The antibody Fv covered a largely helical, acidic surface of its target, an antitoxin SocA-like Panacea domain-containing protein. Aspartates and glutamates lay among hydrophobic side chains and accessible backbone, with loops completing the site. All structures and outcomes here were computed rather than measured, with binding judged from predicted interfaces.

Target: MADVFDVSAYILKKAGPMTAMKLQKLVYYSQAWSLVWDESPLFDERIEAWANGPVCPDLYFEHQGQFTVSREPKGDAKALTKDERETVDAILKHYGNKRAHWLSDLTHKEDPWRNARRGLPDGVRSNRVISHASMAEFYGNL

Starting design: VH: QVQLQESGPGLVKPSETLSLTCTVSGFYRIFPFIHWVRQAPGKGLEWLGVINEPNHAQYNTPFTSRLTISVDTSKNQFSLKLSSVTAADTAVYYCARLPSRRSAHWGQGTLVTVSS VL: EIVLTQSPDFQSVTPKEKVTITCRASQSVEDLLHWYQQKPDQSPKLLIKHASELASGIPSRFSGSGSGTDFTLTINSLEAEDAATYYCQQVKTIRRTFGQGTKLEIK

Folding the sequences together gives this model.
Amino acid sequence: MADVFDVSAYILKKAGPMTAMKLQKLVYYSQAWSLVWDESPLFDERIEAWANGPVCPDLYFEHQGQFTVSREPKGDAKALTKDERETVDAILKHYGNKRAHWLSDLTHKEDPWRNARRGLPDGVRSNRVISHASMAEFYGNL
Amino acid sequence: QVQLQESGPGLVKPSETLSLTCTVSGFYRIFPFIHWVRQAPGKGLEWLGVINEPNHAQYNTPFTSRLTISVDTSKNQFSLKLSSVTAADTAVYYCARLPSRRSAHWGQGTLVTVSS
Amino acid sequence: EIVLTQSPDFQSVTPKEKVTITCRASQSVEDLLHWYQQKPDQSPKLLIKHASELASGIPSRFSGSGSGTDFTLTINSLEAEDAATYYCQQVKTIRRTFGQGTKLEIK
């Protein structure tokens, strides 16, 4: 069963080194579209609505002190099934050439992040969870 | 690999509540999305609803006042309750995984007859 | 709600002939349409996913085509075991909807 570190490892294998922030957004969109296309999470680790966009904290703390991430030693890219790899490949094709700030700005315009932050001033720290239902409903009705 | 099994009483009296369970195995994520579909004898498939989070279910419009879909996550056991049943609710009831881009998985179905 | 209309409702066919069943959606579902086969007293069995991809274990005589609102299921060289009811299903929206069904019988 794949976890978020396995997904991160696969992304880095396919797309090469990237900023930790960009990796977080690609992981987020991989989860969101797995919930839409497969009706299953790609990983069980939670995603929170941080000020700069959706973040998986387990992955964040693994990458503390790194601006650029090139390897994910806790992950095994081979843990993803064929279907899971197809989902992530589609995410890389669509989002993979965007800069981290572009992806962050996009998440700020979308209901899953916005609704999880409802009632908070811009820039205020939050650990509210972005739910699977919120992601599935928004992205599944685009 | 993924298996779904419906269970419940085969006979329910009119005006009472039809209550079914679906046990999901071979799925190891924190929460599977589970759909319910029914089929009256000789009729087509009718979507009833889906649960996509323990407290988030969506229902087909004609059923919103009578239908409750829920889950006990500790048992991986999904439930369907349909209140105030009539003979029109006689059907085979299925639970299913119905993803948009992957293979579907259906339970074997359970016939529920509404009769005095 | 997206309504799916199948044609024909019923067809009596000769073995080894080509059979075509259509499904029309009331609005675009892109390629997010599945085809099922259902035999008496059985669960629906997935034949074609997202318009054209054959499901695992399904004979190659089945094929699907179309996108948007118009879709076709084709059975090339019908066999006796293909007598069944066929349903299309859209999966564009979380609220899944099904066509009314097409019953095929063998002459």

Numbering is sequential along each chain, and binder residues are labelled VH or VL. At the start, CDR-H3 lay along target V36 to E39, CDR-H2 sat against target A133, and CDR-H1 reached from target M1 to A136.

## Round 1: VH R101N

The CDR-H3 edit VH R101N left predicted binding about the same and was not kept. Asparagine, like arginine, rested against target W37 and shared a backbone hydrogen bond with it. Elsewhere, VH H56 and Q58 gained contacts with target E137. The arginine's charge therefore seemed dispensable.

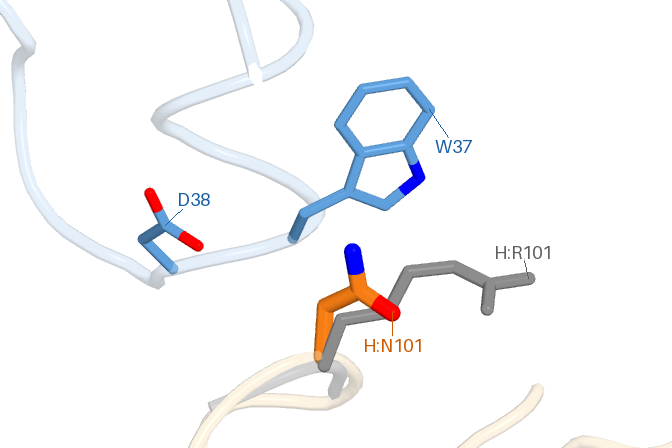
VH R101N beside target W37 and D38, with the old side chain gray, the new one orange and target residues blue. These views use one predicted model apiece and draw its polar contacts as dashes; the text counts only contacts that most of the models share.

## Round 2: VH P99H

VH P99H, also in CDR-H3, came out far behind in the prediction. Proline had nestled against target D38 and E39, whereas the histidine variant could not be placed reliably. A compact, rigid residue may have been needed to shape the loop.

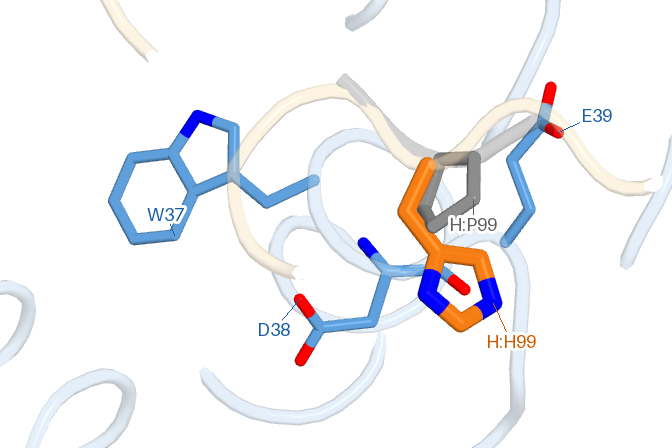
VH P99H near target W37, D38 and E39.

## Round 3: VH S100F and R101V

With VH S100F and R101V together, predicted binding was much weaker. Both original CDR-H3 residues had formed backbone hydrogen bonds with target W37, and the serine hydroxyl had bonded to the backbone of target V36 and W37. Neither new side chain could hydrogen-bond, but with no dependable model of the complex, the cause remained uncertain and neither edit could be blamed alone.

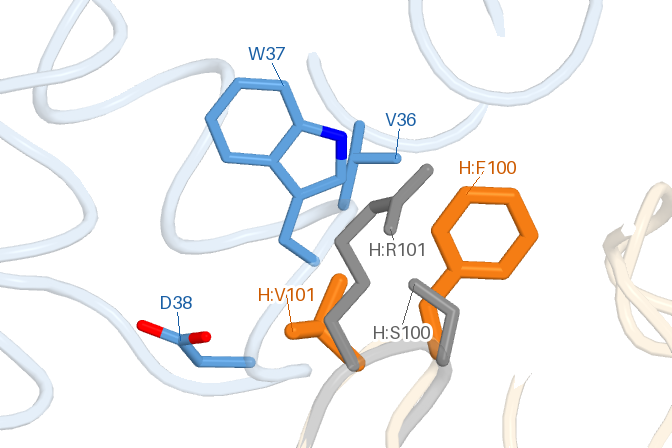
VH S100F and R101V alongside target V36, W37 and D38.

## Round 4: VH S100N

VH S100N weakened predicted binding. Asparagine touched target W37 and preserved the bond between the two backbones, but the serine's side-chain bonds to target V36 and W37 disappeared. Losing them with no new polar partner probably explained the cost.

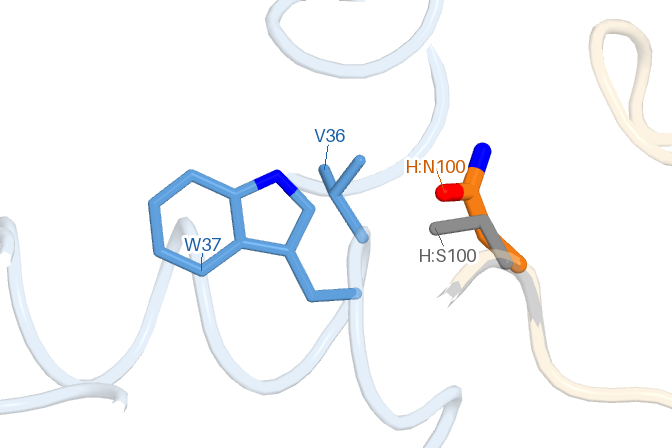
VH S100N next to target V36 and W37.

## Round 5: VH L98K

The variant carrying VH L98K in CDR-H3 came out behind in the prediction. Leucine had only grazed target E39, while lysine lay against it and hydrogen-bonded to the backbone of target W37. However, the binder shifted. Despite some new contacts, VH F27 left target S40, and VH R29 lost its bonds to the backbone of target A2 and P41. The rearrangement apparently outweighed the local gain.

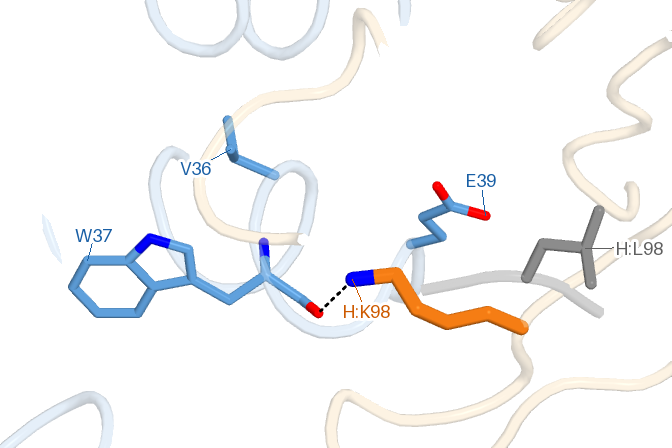
VH L98K with target V36, W37 and E39.

## Round 6: VH E53L

Predicted binding was far weaker after the CDR-H2 edit VH E53L. Glutamate had hydrogen-bonded to target S131 and the backbone of target A133, whereas leucine merely leaned on target H132 and A133. VH F27 and R29 also lost contacts. This spot, where a target loop entered a helix, seemed to favor a hydrogen-bond acceptor over a nonpolar side chain.

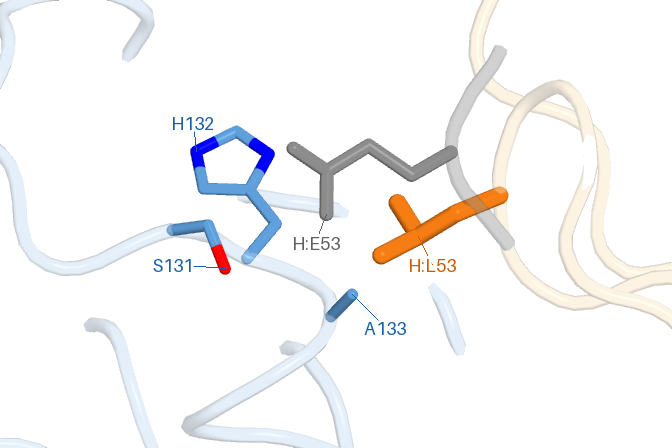
VH E53L beside target S131, H132 and A133.

## Round 7: VH S100R

VH S100R came out ahead in the prediction and replaced the starting design as the best design so far. Arginine gave up the serine's side-chain bonds but kept the backbone bond to target W37, lay along target V36 and W37, and hydrogen-bonded to the backbone of target G140. Its long stem and polar tip plausibly supplied both packing and the new partner that asparagine had lacked. The gain came even though VH E53 lost its bond to target A133.

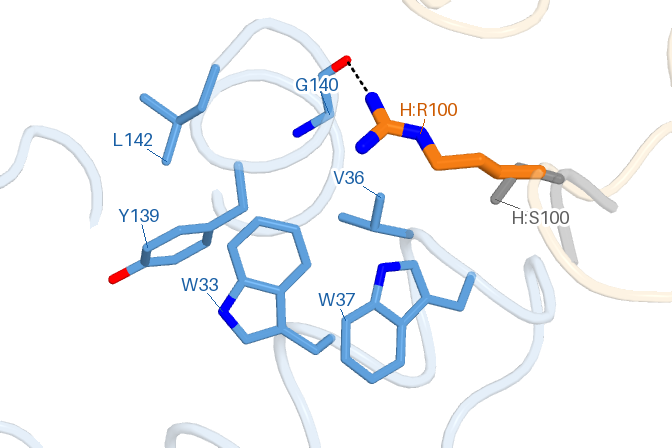
VH S100R among target W33, V36, W37, Y139, G140 and L142.

## Round 8: VH R29I

Adding VH R29I in CDR-H1 made predicted binding weaker. Arginine had formed a salt bridge with target E84, bonded to the backbone of target A2, P41 and L42, and touched target M1 and P41. Isoleucine retained only the contact with target M1, suggesting that reach, charge and hydrogen-bond donors mattered here.

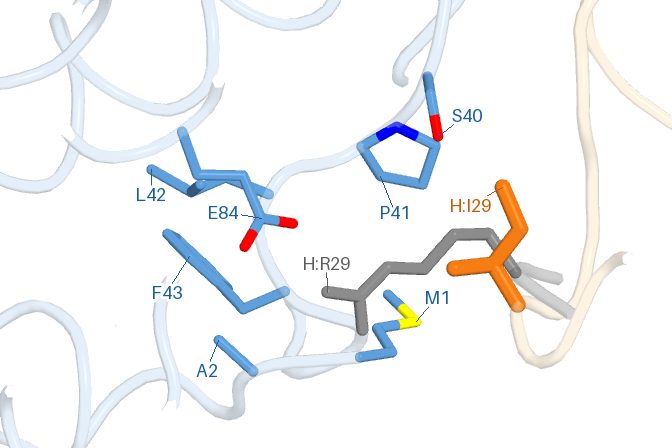
VH R29I with target M1, A2, P41, L42 and E84.

## Round 9: VH I30T

The neighboring edit VH I30T strengthened predicted binding and was carried forward. In the best design so far, isoleucine had only brushed target D44 and H132. Threonine settled against target M1 and P41, and VH E53 regained its bond to the backbone of target A133. The smaller, more polar residue may have let CDR-H1 sit more snugly.

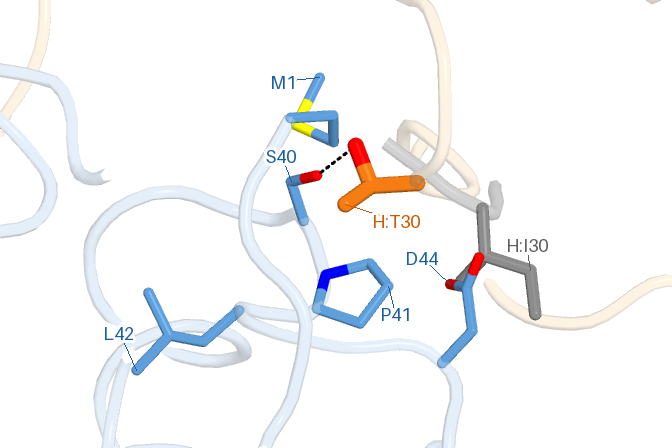
VH I30T near target M1, P41 and D44, with the old binder laid onto the new pose.

## Round 10: VH F33Y

VH F33Y in CDR-H1 fell far behind in the prediction. Like phenylalanine, tyrosine pressed against target L35, E39 and A136 and shared a backbone bond with target E39. The contacts thus did not explain the result, although burying an unpaired hydroxyl was one possible cost.

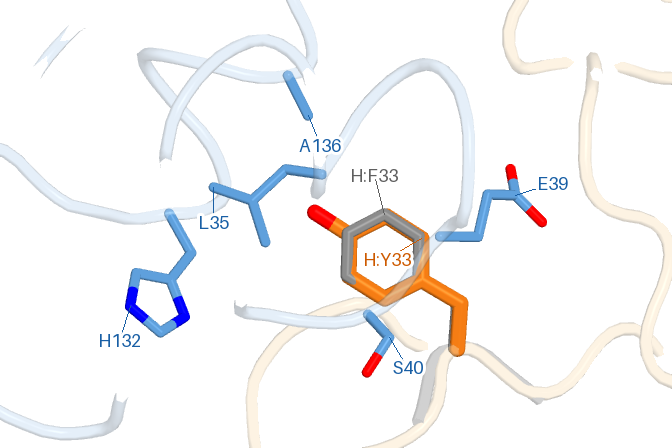
VH F33Y among target L35, E39, S40, H132 and A136.

## Round 11: VH H35S

Weaker predicted binding followed the CDR-H1 edit VH H35S. Histidine had hydrogen-bonded to target E39, but serine, presumably too short, made no lasting contact with the target. VH T30, F33 and E53 also lost interactions, and gains at VH R29 apparently did not compensate.

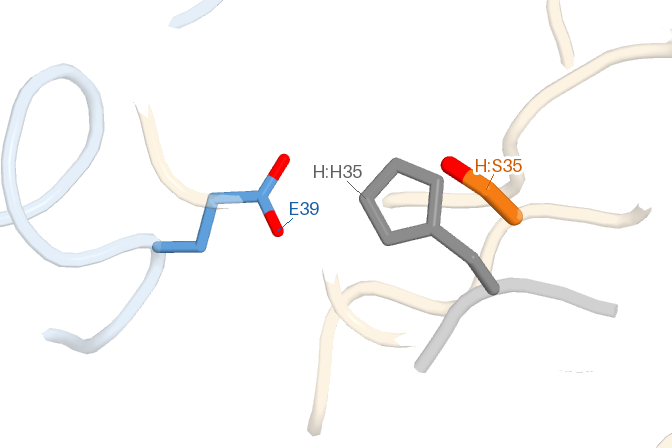
VH H35S facing target E39.

## Round 12: VH E53H and R97Y

Together, VH E53H and R97Y came out far behind in the prediction. Histidine only skimmed target S131 and A133, losing the glutamate's packing and its bond to the target A133 backbone. In CDR-H3, arginine had bonded to the backbone of target D38 and E39; tyrosine touched both but bonded only to the former. New polar contacts from VH Y28 and R101 did not rescue the variant, and either edit could have contributed.

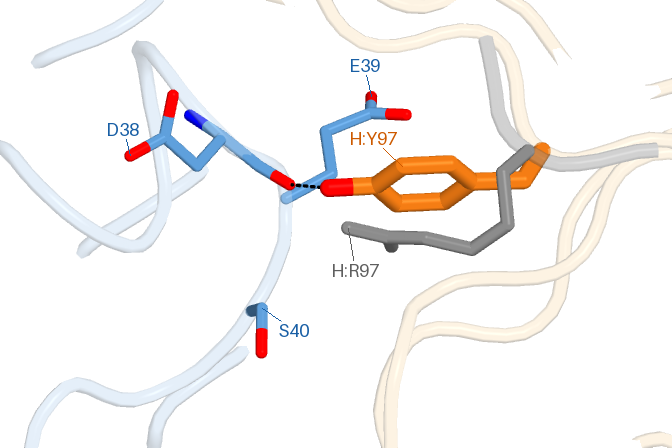
VH R97Y beside target D38, E39 and S40.

## Round 13: VH F33K

VH F33K made predicted binding much weaker. Phenylalanine had fitted against target L35, E39 and A136, while the lysine variant yielded no trustworthy arrangement. Taken with the tyrosine result, this suggested a site that suited a nonpolar ring and tolerated polar groups poorly, despite the nearby glutamate.

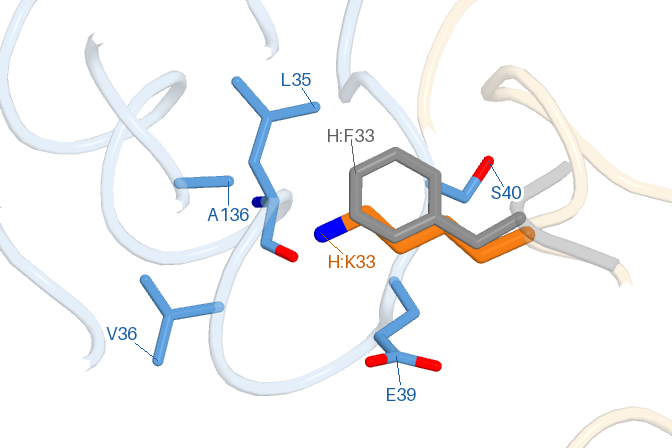
VH F33K laid onto the earlier design's pose, near target L35, E39 and A136.

## Round 14: VH R97N

With VH R97N, the design dropped far behind in the prediction. Asparagine scarcely reached target D38 and E39, so the arginine's bonds to their backbone were lost, although the VH L98 backbone gained a bond to target E39. A long hydrogen-bond donor appeared important here.

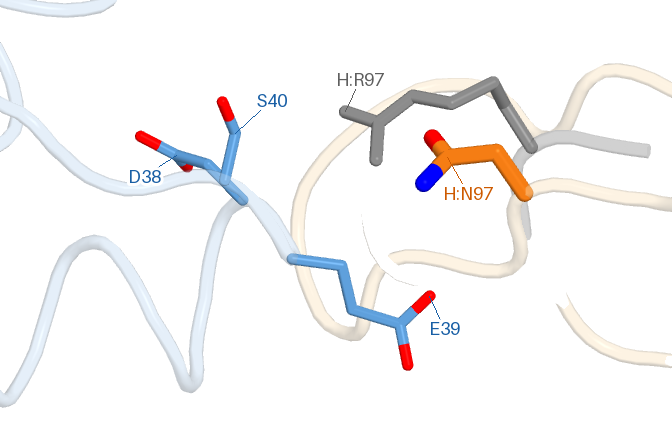
VH R97N alongside target D38, E39 and S40.

## Round 15: VH P32Q and VL K92Y

Pairing VH P32Q in CDR-H1 with VL K92Y in CDR-L3 weakened predicted binding. Before and after, both positions made only glancing contact, the first near target E39 and the second near target G140 and L142. Elsewhere, VH R29 gained bonds while VH T30 and E53 lost packing. These mixed changes neither explained the result clearly nor singled out an edit.

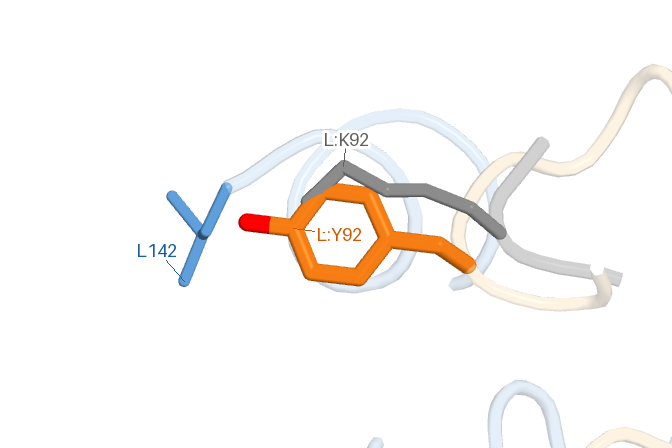
VL K92Y next to target L142.

## Round 16: VH Y28S and N52L

Predicted binding was stronger with VH Y28S and N52L, and both were kept. In CDR-H1, serine remained as marginal to target M1 as tyrosine had been. In CDR-H2, leucine preserved the asparagine's contact with target A133 and extended to target E137, which also gained a hydrogen bond from VH Q58. Fuller coverage of this helix was a plausible reason, but neither edit was tested alone.

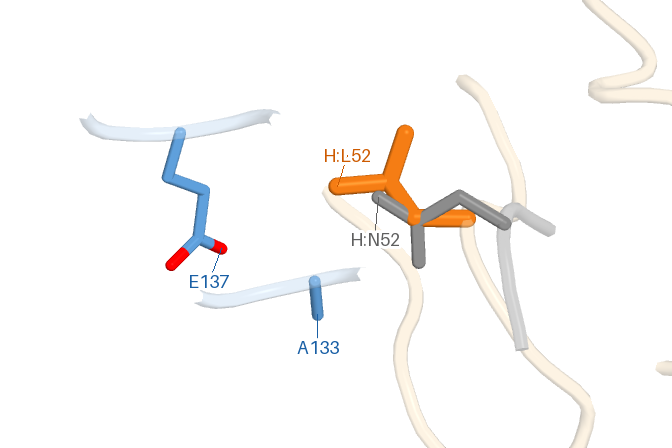
VH N52L beside target A133 and E137.

## The final design

The best design overall carried VH Y28S, I30T, N52L and S100R. Its interface was modelled with confidence, and its predicted binding was far stronger than that of the starting design.

Final design: VH: QVQLQESGPGLVKPSETLSLTCTVSGFSRTFPFIHWVRQAPGKGLEWLGVILEPNHAQYNTPFTSRLTISVDTSKNQFSLKLSSVTAADTAVYYCARLPRRRSAHWGQGTLVTVSS VL: EIVLTQSPDFQSVTPKEKVTITCRASQSVEDLLHWYQQKPDQSPKLLIKHASELASGIPSRFSGSGSGTDFTLTINSLEAEDAATYYCQQVKTIRRTFGQGTKLEIK

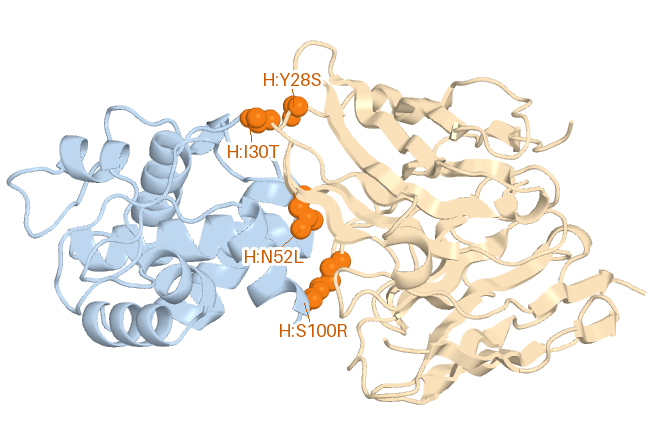
The whole final complex, with the target pale blue, the binder pale orange and side chains that differ from the start as orange spheres.

The predictions favored long, positively charged hydrogen-bond donors facing this target's acids and backbone. VH R29 formed salt bridges with target D38 and E84, VH R97 held the backbone of target D38 and E39, and VH R100 stretched across target V36 and W37 to G140. VH R102 and VL R96 added salt bridges, though neither was varied.

Around target E39, the preferred residues were a nonpolar ring at VH 33, a hydrogen-bonding histidine at VH 35 and a compact proline at VH 99. Toward the edges, the predictions favored threonine at VH 30, glutamate at VH 53, and leucine at VH 52 together with serine at VH 28. They argued against shortening the polar anchors, putting polar groups on VH 33, making VH 53 hydrophobic, or assuming that an acidic surface would welcome positive charge everywhere, since lysine came out behind at both VH 33 and VH 98.